User: The target is a BrnT family toxin from Gammaproteobacteria.

Target sequence: MNYEWDEKKRAANLEKHGLDFLSAIEVLESAELLVVRDNRKDYGEERLIAYGCLNNRVYVVVYVQRRPKVVRLISFRKANRREVMFYETALSRGT

Starting binder: NEEVDLIFDFDNFAADSDDPAEILEYLKKIGKKMSEKTAKKLLEVYKKAAKNGKDFEEDFEKLIEEVEKQ

The predicted pose of the binder on its target:
């Protein structure tokens, strides 16, 4: 899997959330990943939202599947408490 | 509470966007589904966070608590 991003978005994400896109790759490759479609807006492309756990903390990665082996990163941040509950509930139903 | 869910929805969208025009358009959309008082407070929280260049998690949590008591 190859990862790409806009450097302006990487810089903005680091300033806003204190997290580097390089660490989002670790989340996307985690064992217990939950992925849903991002329908919050008509973006003209298919955006996806991944929820994954790293070091006992739930993270959120917004990305686009550009090609079968190419992922474009859009946003990377900590999950809020509602998102943590969503993630944990979805995982227990999958067990 | 429906307004609490809309506030969370806004926080998530704002966190995932780097375009202020996009964020304000989204706020206008969801603001039609909430009280004018709540919509104005949410806008104030967003503007404060945008000015300071930081996540508005603390001010956002206070707003949620206030709305939950209504």

All structures and binding outcomes here are computed, not measured.

The first step changes the binder's Glu22 to Lys, Ile64 to Thr and Glu68 to Asp. Glu22 salt-bridges the target's Lys41; the others graze its Arg81. What does this do to binding?

Reply: It greatly weakens predicted binding, leaving no reliable pose. Lys22 may repel the target's Lys41, though the replacements can't be separated. The starting design remains the parent, the best so far.

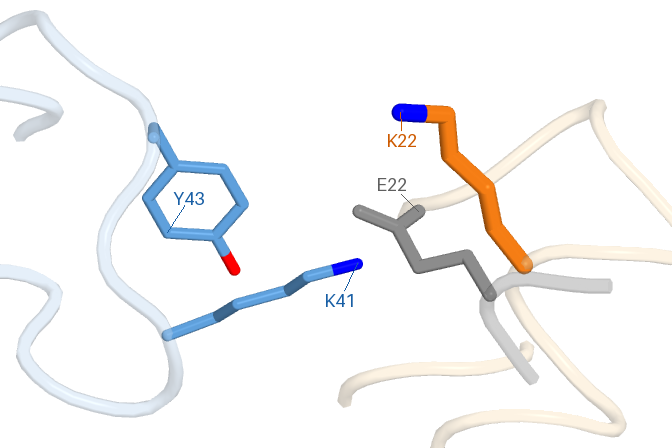
Glu22 to Lys near Lys41 and Tyr43, with the old side chain gray, the new orange and target residues blue. Each close-up shows one of several predicted models, with close polar atoms joined by dashes; the text goes by what most predictions agree on, which may be fewer bonds.

User: Next come Asn12 to Arg, Phe13 to Ala and Asp55 to Ser. Asn12 hydrogen-bonds to the target's Arg40, Asn80 and Glu83, Phe13 rests against Arg40, and Asp55 has no steady contact. Does this variant bind more tightly than the parent?

Reply: No, far less tightly in the prediction, with no convincing placement. Crowding at 12 or lost packing at 13 could contribute.

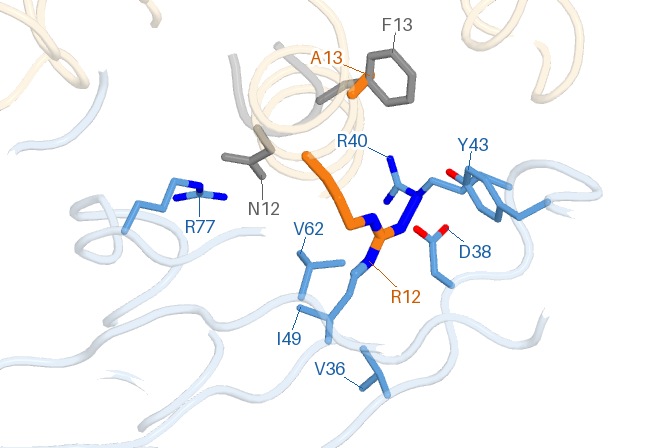
Asn12 to Arg and Phe13 to Ala near the target's Arg40 and Arg77.

User: Asp9 salt-bridges the target's Arg82. Is Asp9 to Tyr likely to strengthen binding?

Reply: No, it probably weakens it greatly. No dependable pose emerges, perhaps because tyrosine cannot supply the negative charge.

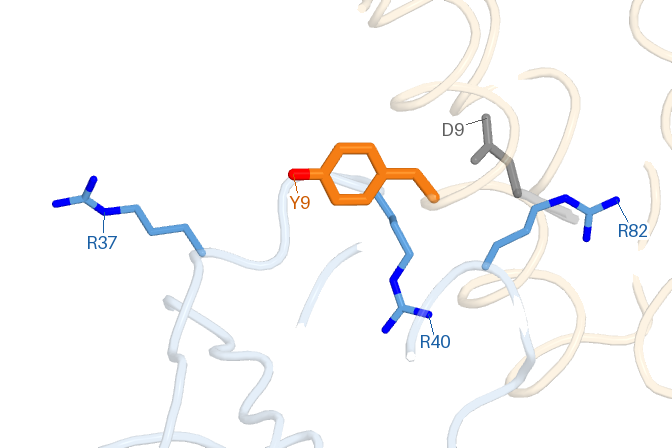
Asp9 to Tyr near the target's Arg40 and Arg82.

User: What verdict would you give Asn12 to Leu, at the position bonding to the target's Arg40, Asn80 and Glu83?

Reply: Unfavourable; predicted binding drops sharply and the pose is uncertain. Leucine's side chain cannot hydrogen-bond, which likely suits these polar neighbours poorly.

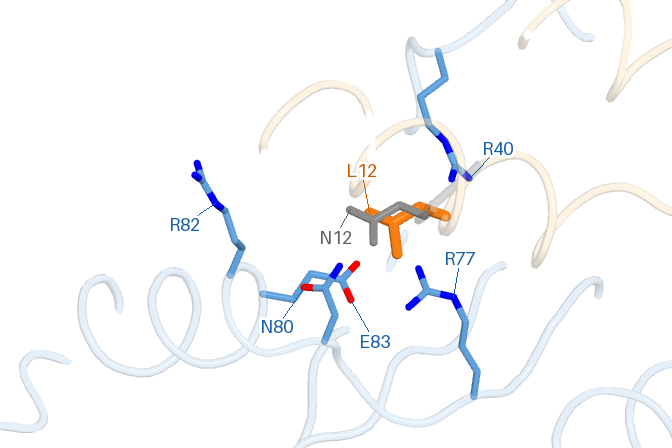
Asn12 to Leu near the target's Asn80 and Glu83.

User: Does Asp9 to Thr, at the salt bridge with the target's Arg82, reduce binding?

Reply: Yes, predicted binding falls. Thr9 only brushes the target's Arg40. Both neutral replacements do worse, suggesting the charge matters.

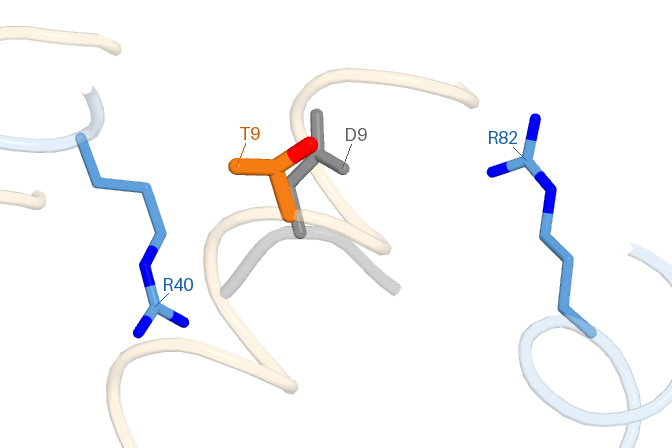
Asp9 to Thr near the target's Arg40 and Arg82.

User: Glu22 and Glu61 pair with the target's Lys41 and Arg81, while Asp55 lacks a steady partner. What do Glu22 to Val, Asp55 to Glu and Glu61 to Val do?

Reply: They greatly weaken modelled binding, and no clear pose remains. Removing both salt bridges is a plausible cause.

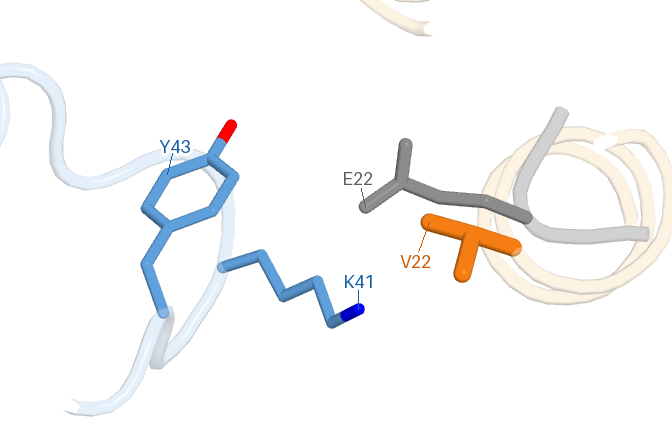
Glu22 to Val near the target's Lys41 and Tyr43.

User: Consider Phe8 to Asp, Ala15 to Gln and Glu61 to Tyr. Phe8 lies against the target's Asn80, Arg81 and Arg82, Ala15 contacts its His17 and Arg77, and Glu61 pairs with Arg81. Is binding tighter?

Reply: No, it is predicted to be much looser, without a trustworthy pose. Losing the ring, enlarging Ala15 or removing the salt bridge could each matter.

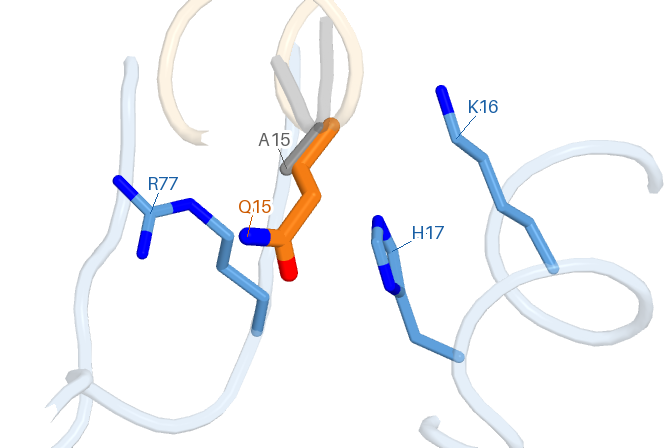
Ala15 to Gln near the target's Lys16, His17 and Arg77.

User: Is Asn12 to Ser, again facing the target's Arg40, Asn80 and Glu83, likely to strengthen binding?

Reply: Yes, likely, and this becomes the parent. Ser12 keeps the backbone hydrogen bond to Arg40 and the bonds to Asn80 and Glu83, while the binder's Asp11 gains one to Asn80. A smaller polar side chain may allow a closer fit.

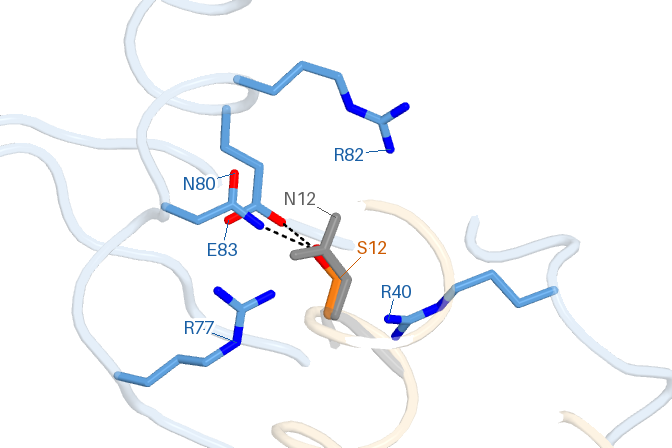
Asn12 to Ser near the target's Arg40, Asn80 and Glu83.

User: What is your verdict on Leu27 to Phe, Asp55 to Ala and Glu57 to His? Leu27 has no steady contact, Asp55 now skims the target's Lys16 and His17, and Glu57 salt-bridges its Lys78.

Reply: Unfavourable; computed binding plunges, with no settled pose. Phe27 might disturb the binder's fold, or the lost acids might matter.

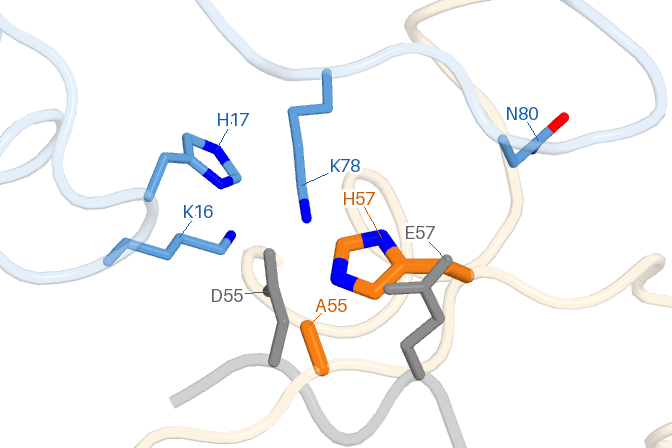
Asp55 to Ala and Glu57 to His, overlaid on the parent's pose, near the target's Lys16, His17 and Lys78.

User: Does Phe8 to Tyr, against the target's Asn80, Arg81 and Arg82, reduce binding?

Reply: Yes, the prediction is weaker. Tyr8 keeps that packing and hydrogen-bonds to Arg81, but the binder's Asp5 loses its salt bridge to Arg82. The hydroxyl may shift the local fit.

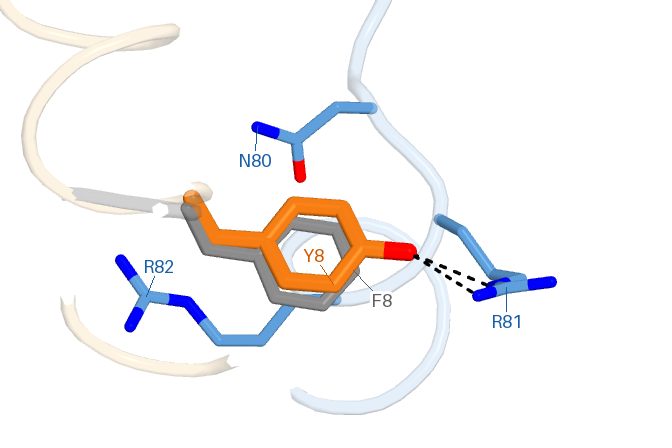
Phe8 to Tyr near the target's Asn80, Arg81 and Arg82.

User: What do Asp11 to Gln, Glu44 to Ala and Glu57 to His do? Asp11 bonds to the target's Asn80, Glu44 has no steady contact, and Glu57 pairs with its Lys78.

Reply: They strengthen predicted binding, and all carry forward into the new parent. Gln11 and His57 only graze Asn80, Ala44 stays out of contact, and the binder's Asp55 settles against the target's His17. These contacts don't clearly explain the gain, and no single replacement can be credited.

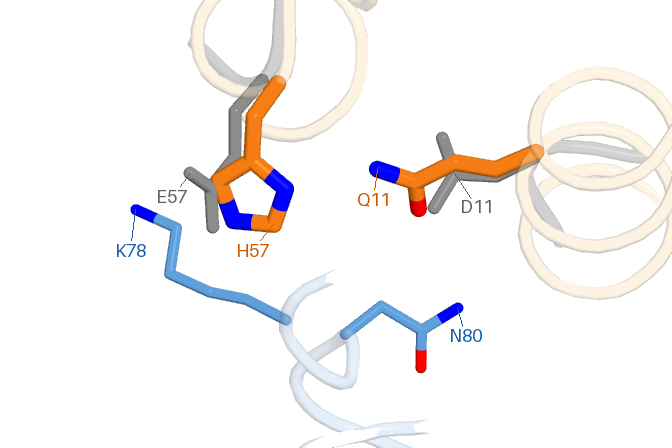
Asp11 to Gln and Glu57 to His near the target's Lys78 and Asn80.

User: Ala14 makes a backbone hydrogen bond to the target's Lys16. Does Ala14 to Asp bind more tightly?

Reply: No, far less tightly by prediction, and the pose becomes unreliable. The contacts don't explain this, though aspartate may destabilise the binder's helix.

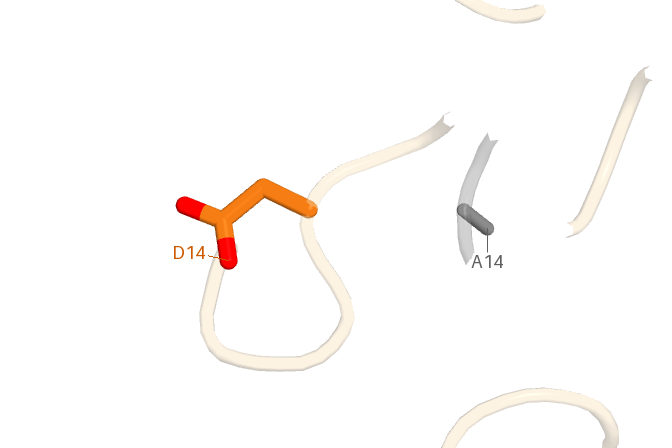
Ala14 to Asp, overlaid on the parent's pose, with no target residue close enough to draw.

User: Ala15 makes backbone hydrogen bonds to the target's Lys16 and His17. Is Ala15 to Pro likely to strengthen binding?

Reply: No, it probably weakens it greatly. Pro15 packs against the target's Arg77, but those bonds vanish, as do the ones from the binder's Ala14 and Ser17 to Lys16. Proline's rigid ring and missing amide hydrogen likely disrupt this stretch.

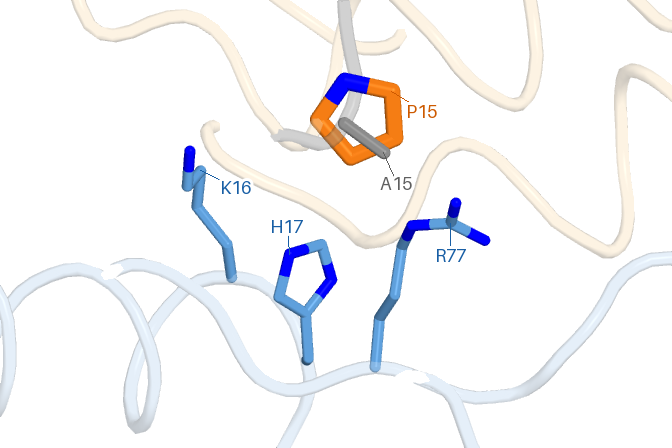
Ala15 to Pro near the target's Lys16, His17 and Arg77.

User: Asp16 salt-bridges the target's Arg40 and Arg77, hydrogen-bonds to Ser75 and Arg47, and touches Val62. What verdict would you give Asp16 to Glu?

Reply: Unfavourable; predicted binding falls steeply. Glu16 keeps both salt bridges but loses the Ser75, Arg47 and Val62 contacts and nears the target's negative Asp38. The binder's Ser12 and Phe13 also let go of Arg40. The side chain seems too long for this pocket.

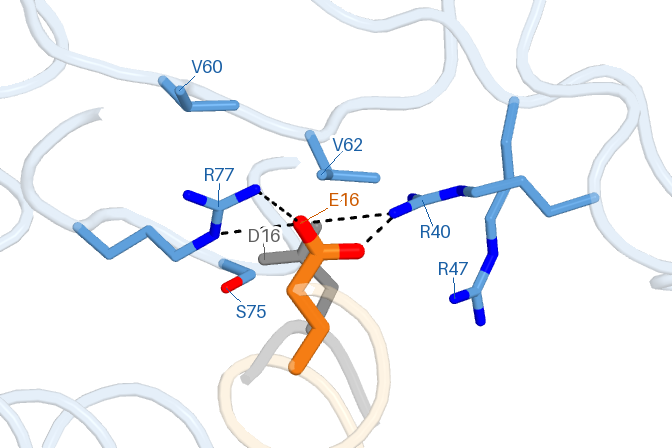
Asp16 to Glu near the target's Arg40, Ser75 and Arg77.

User: Ser12 bonds to the target's Arg40, Asn80 and Glu83. Does Ser12 to Trp reduce binding?

Reply: Yes, the computed loss is large. Trp12 keeps the backbone bond and leans on Arg40, but the Asn80 and Glu83 bonds go, along with the salt bridge from the binder's Glu61 to the target's Arg81. This again suggests a small polar site.

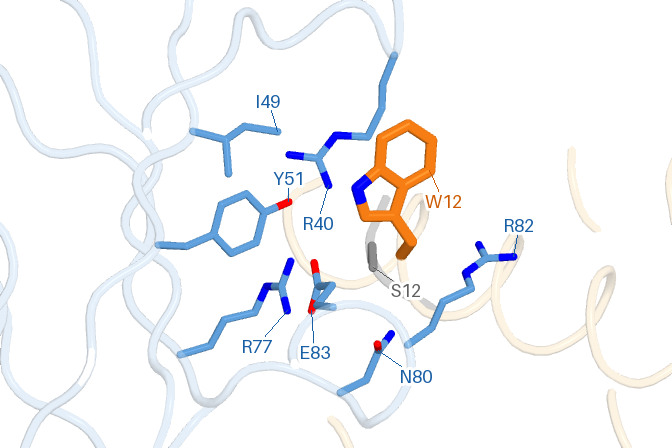
Ser12 to Trp near the target's Arg40, Asn80 and Glu83.

User: Phe13 rests against the target's Arg40. What does Phe13 to Val do?

Reply: It greatly weakens predicted binding, leaving no credible pose. Valine probably cannot replace the ring's broad contact with the arginine.

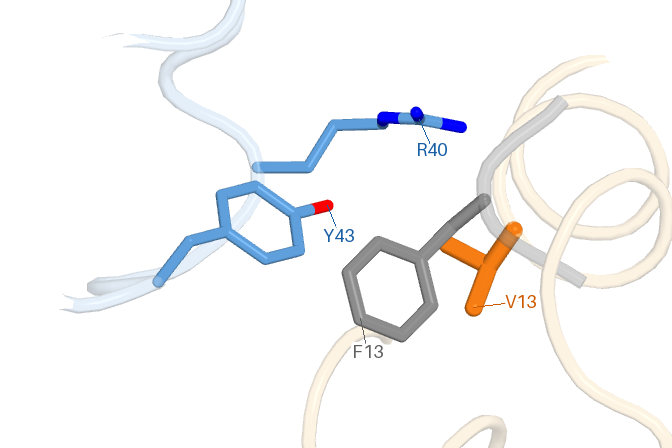
Phe13 to Val near the target's Arg40 and Tyr43.

User: Take Phe8 to Tyr, Leu27 to Phe and Asp59 to Glu. Only Phe8 steadily touches the target, at Asn80, Arg81 and Arg82. Is binding tighter?

Reply: No, it is modelled as far looser, with no secure pose. Tyr8 alone hurt an earlier parent, and both variants carrying Phe27 fare badly, but neither is isolated here.

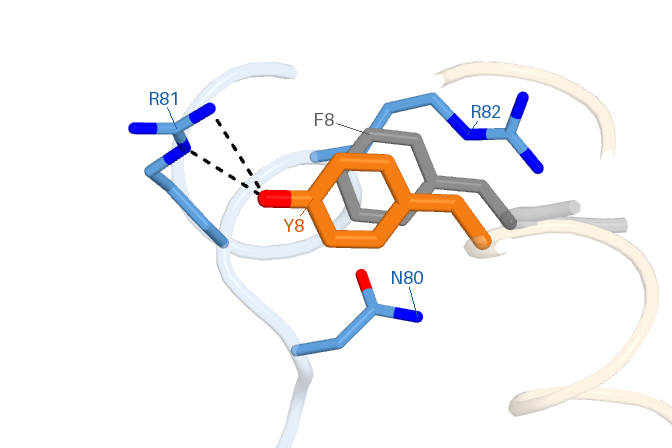
Phe8 to Tyr near the target's Asn80, Arg81 and Arg82.

User: Which design is best overall, and what does this target want?

Reply: The best carries Asp11 to Gln, Asn12 to Ser, Glu44 to Ala and Glu57 to His. Its predicted binding is far better than the starting design's, with a confidently modelled interface.

Final binder: NEEVDLIFDFQSFAADSDDPAEILEYLKKIGKKMSEKTAKKLLAVYKKAAKNGKDFHEDFEKLIEEVEKQ

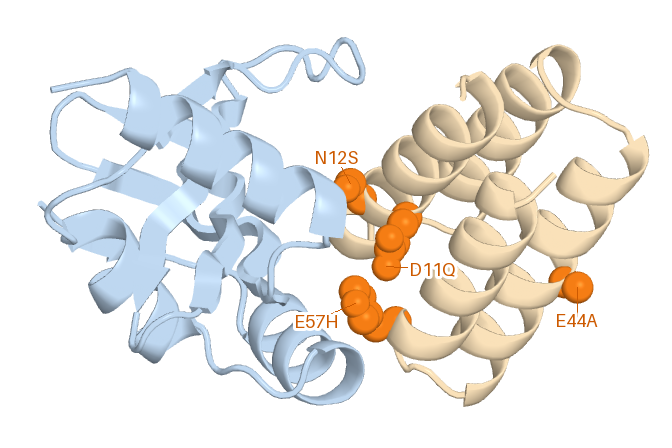
The final complex, with the target pale blue, the binder pale orange and changed side chains as orange spheres.

The predictions favour a first helix that meets the target's arginines with precisely sized acids and aromatic rings. Asp16 suits the target's Arg40, Ser75 and Arg77, Asp5 and Asp9 pair with its Arg82, and Phe8 and Phe13 cover its Arg81 and Arg40. Position 12 does best with a small polar serine, while Ala14 and Ala15 offer backbone bonds to the target's Lys16 and His17. Farther along, the binder's Glu22 pairs with Lys41, Glu61 and Glu68 with Arg81, and Asp55 meets His17, though these are only changed in combination.

The predictions argue against tyrosine at 8, removing the charge at 9, bulky or greasy residues at 12, shrinking the ring at 13, aspartate at 14, proline at 15 and a longer acid at 16.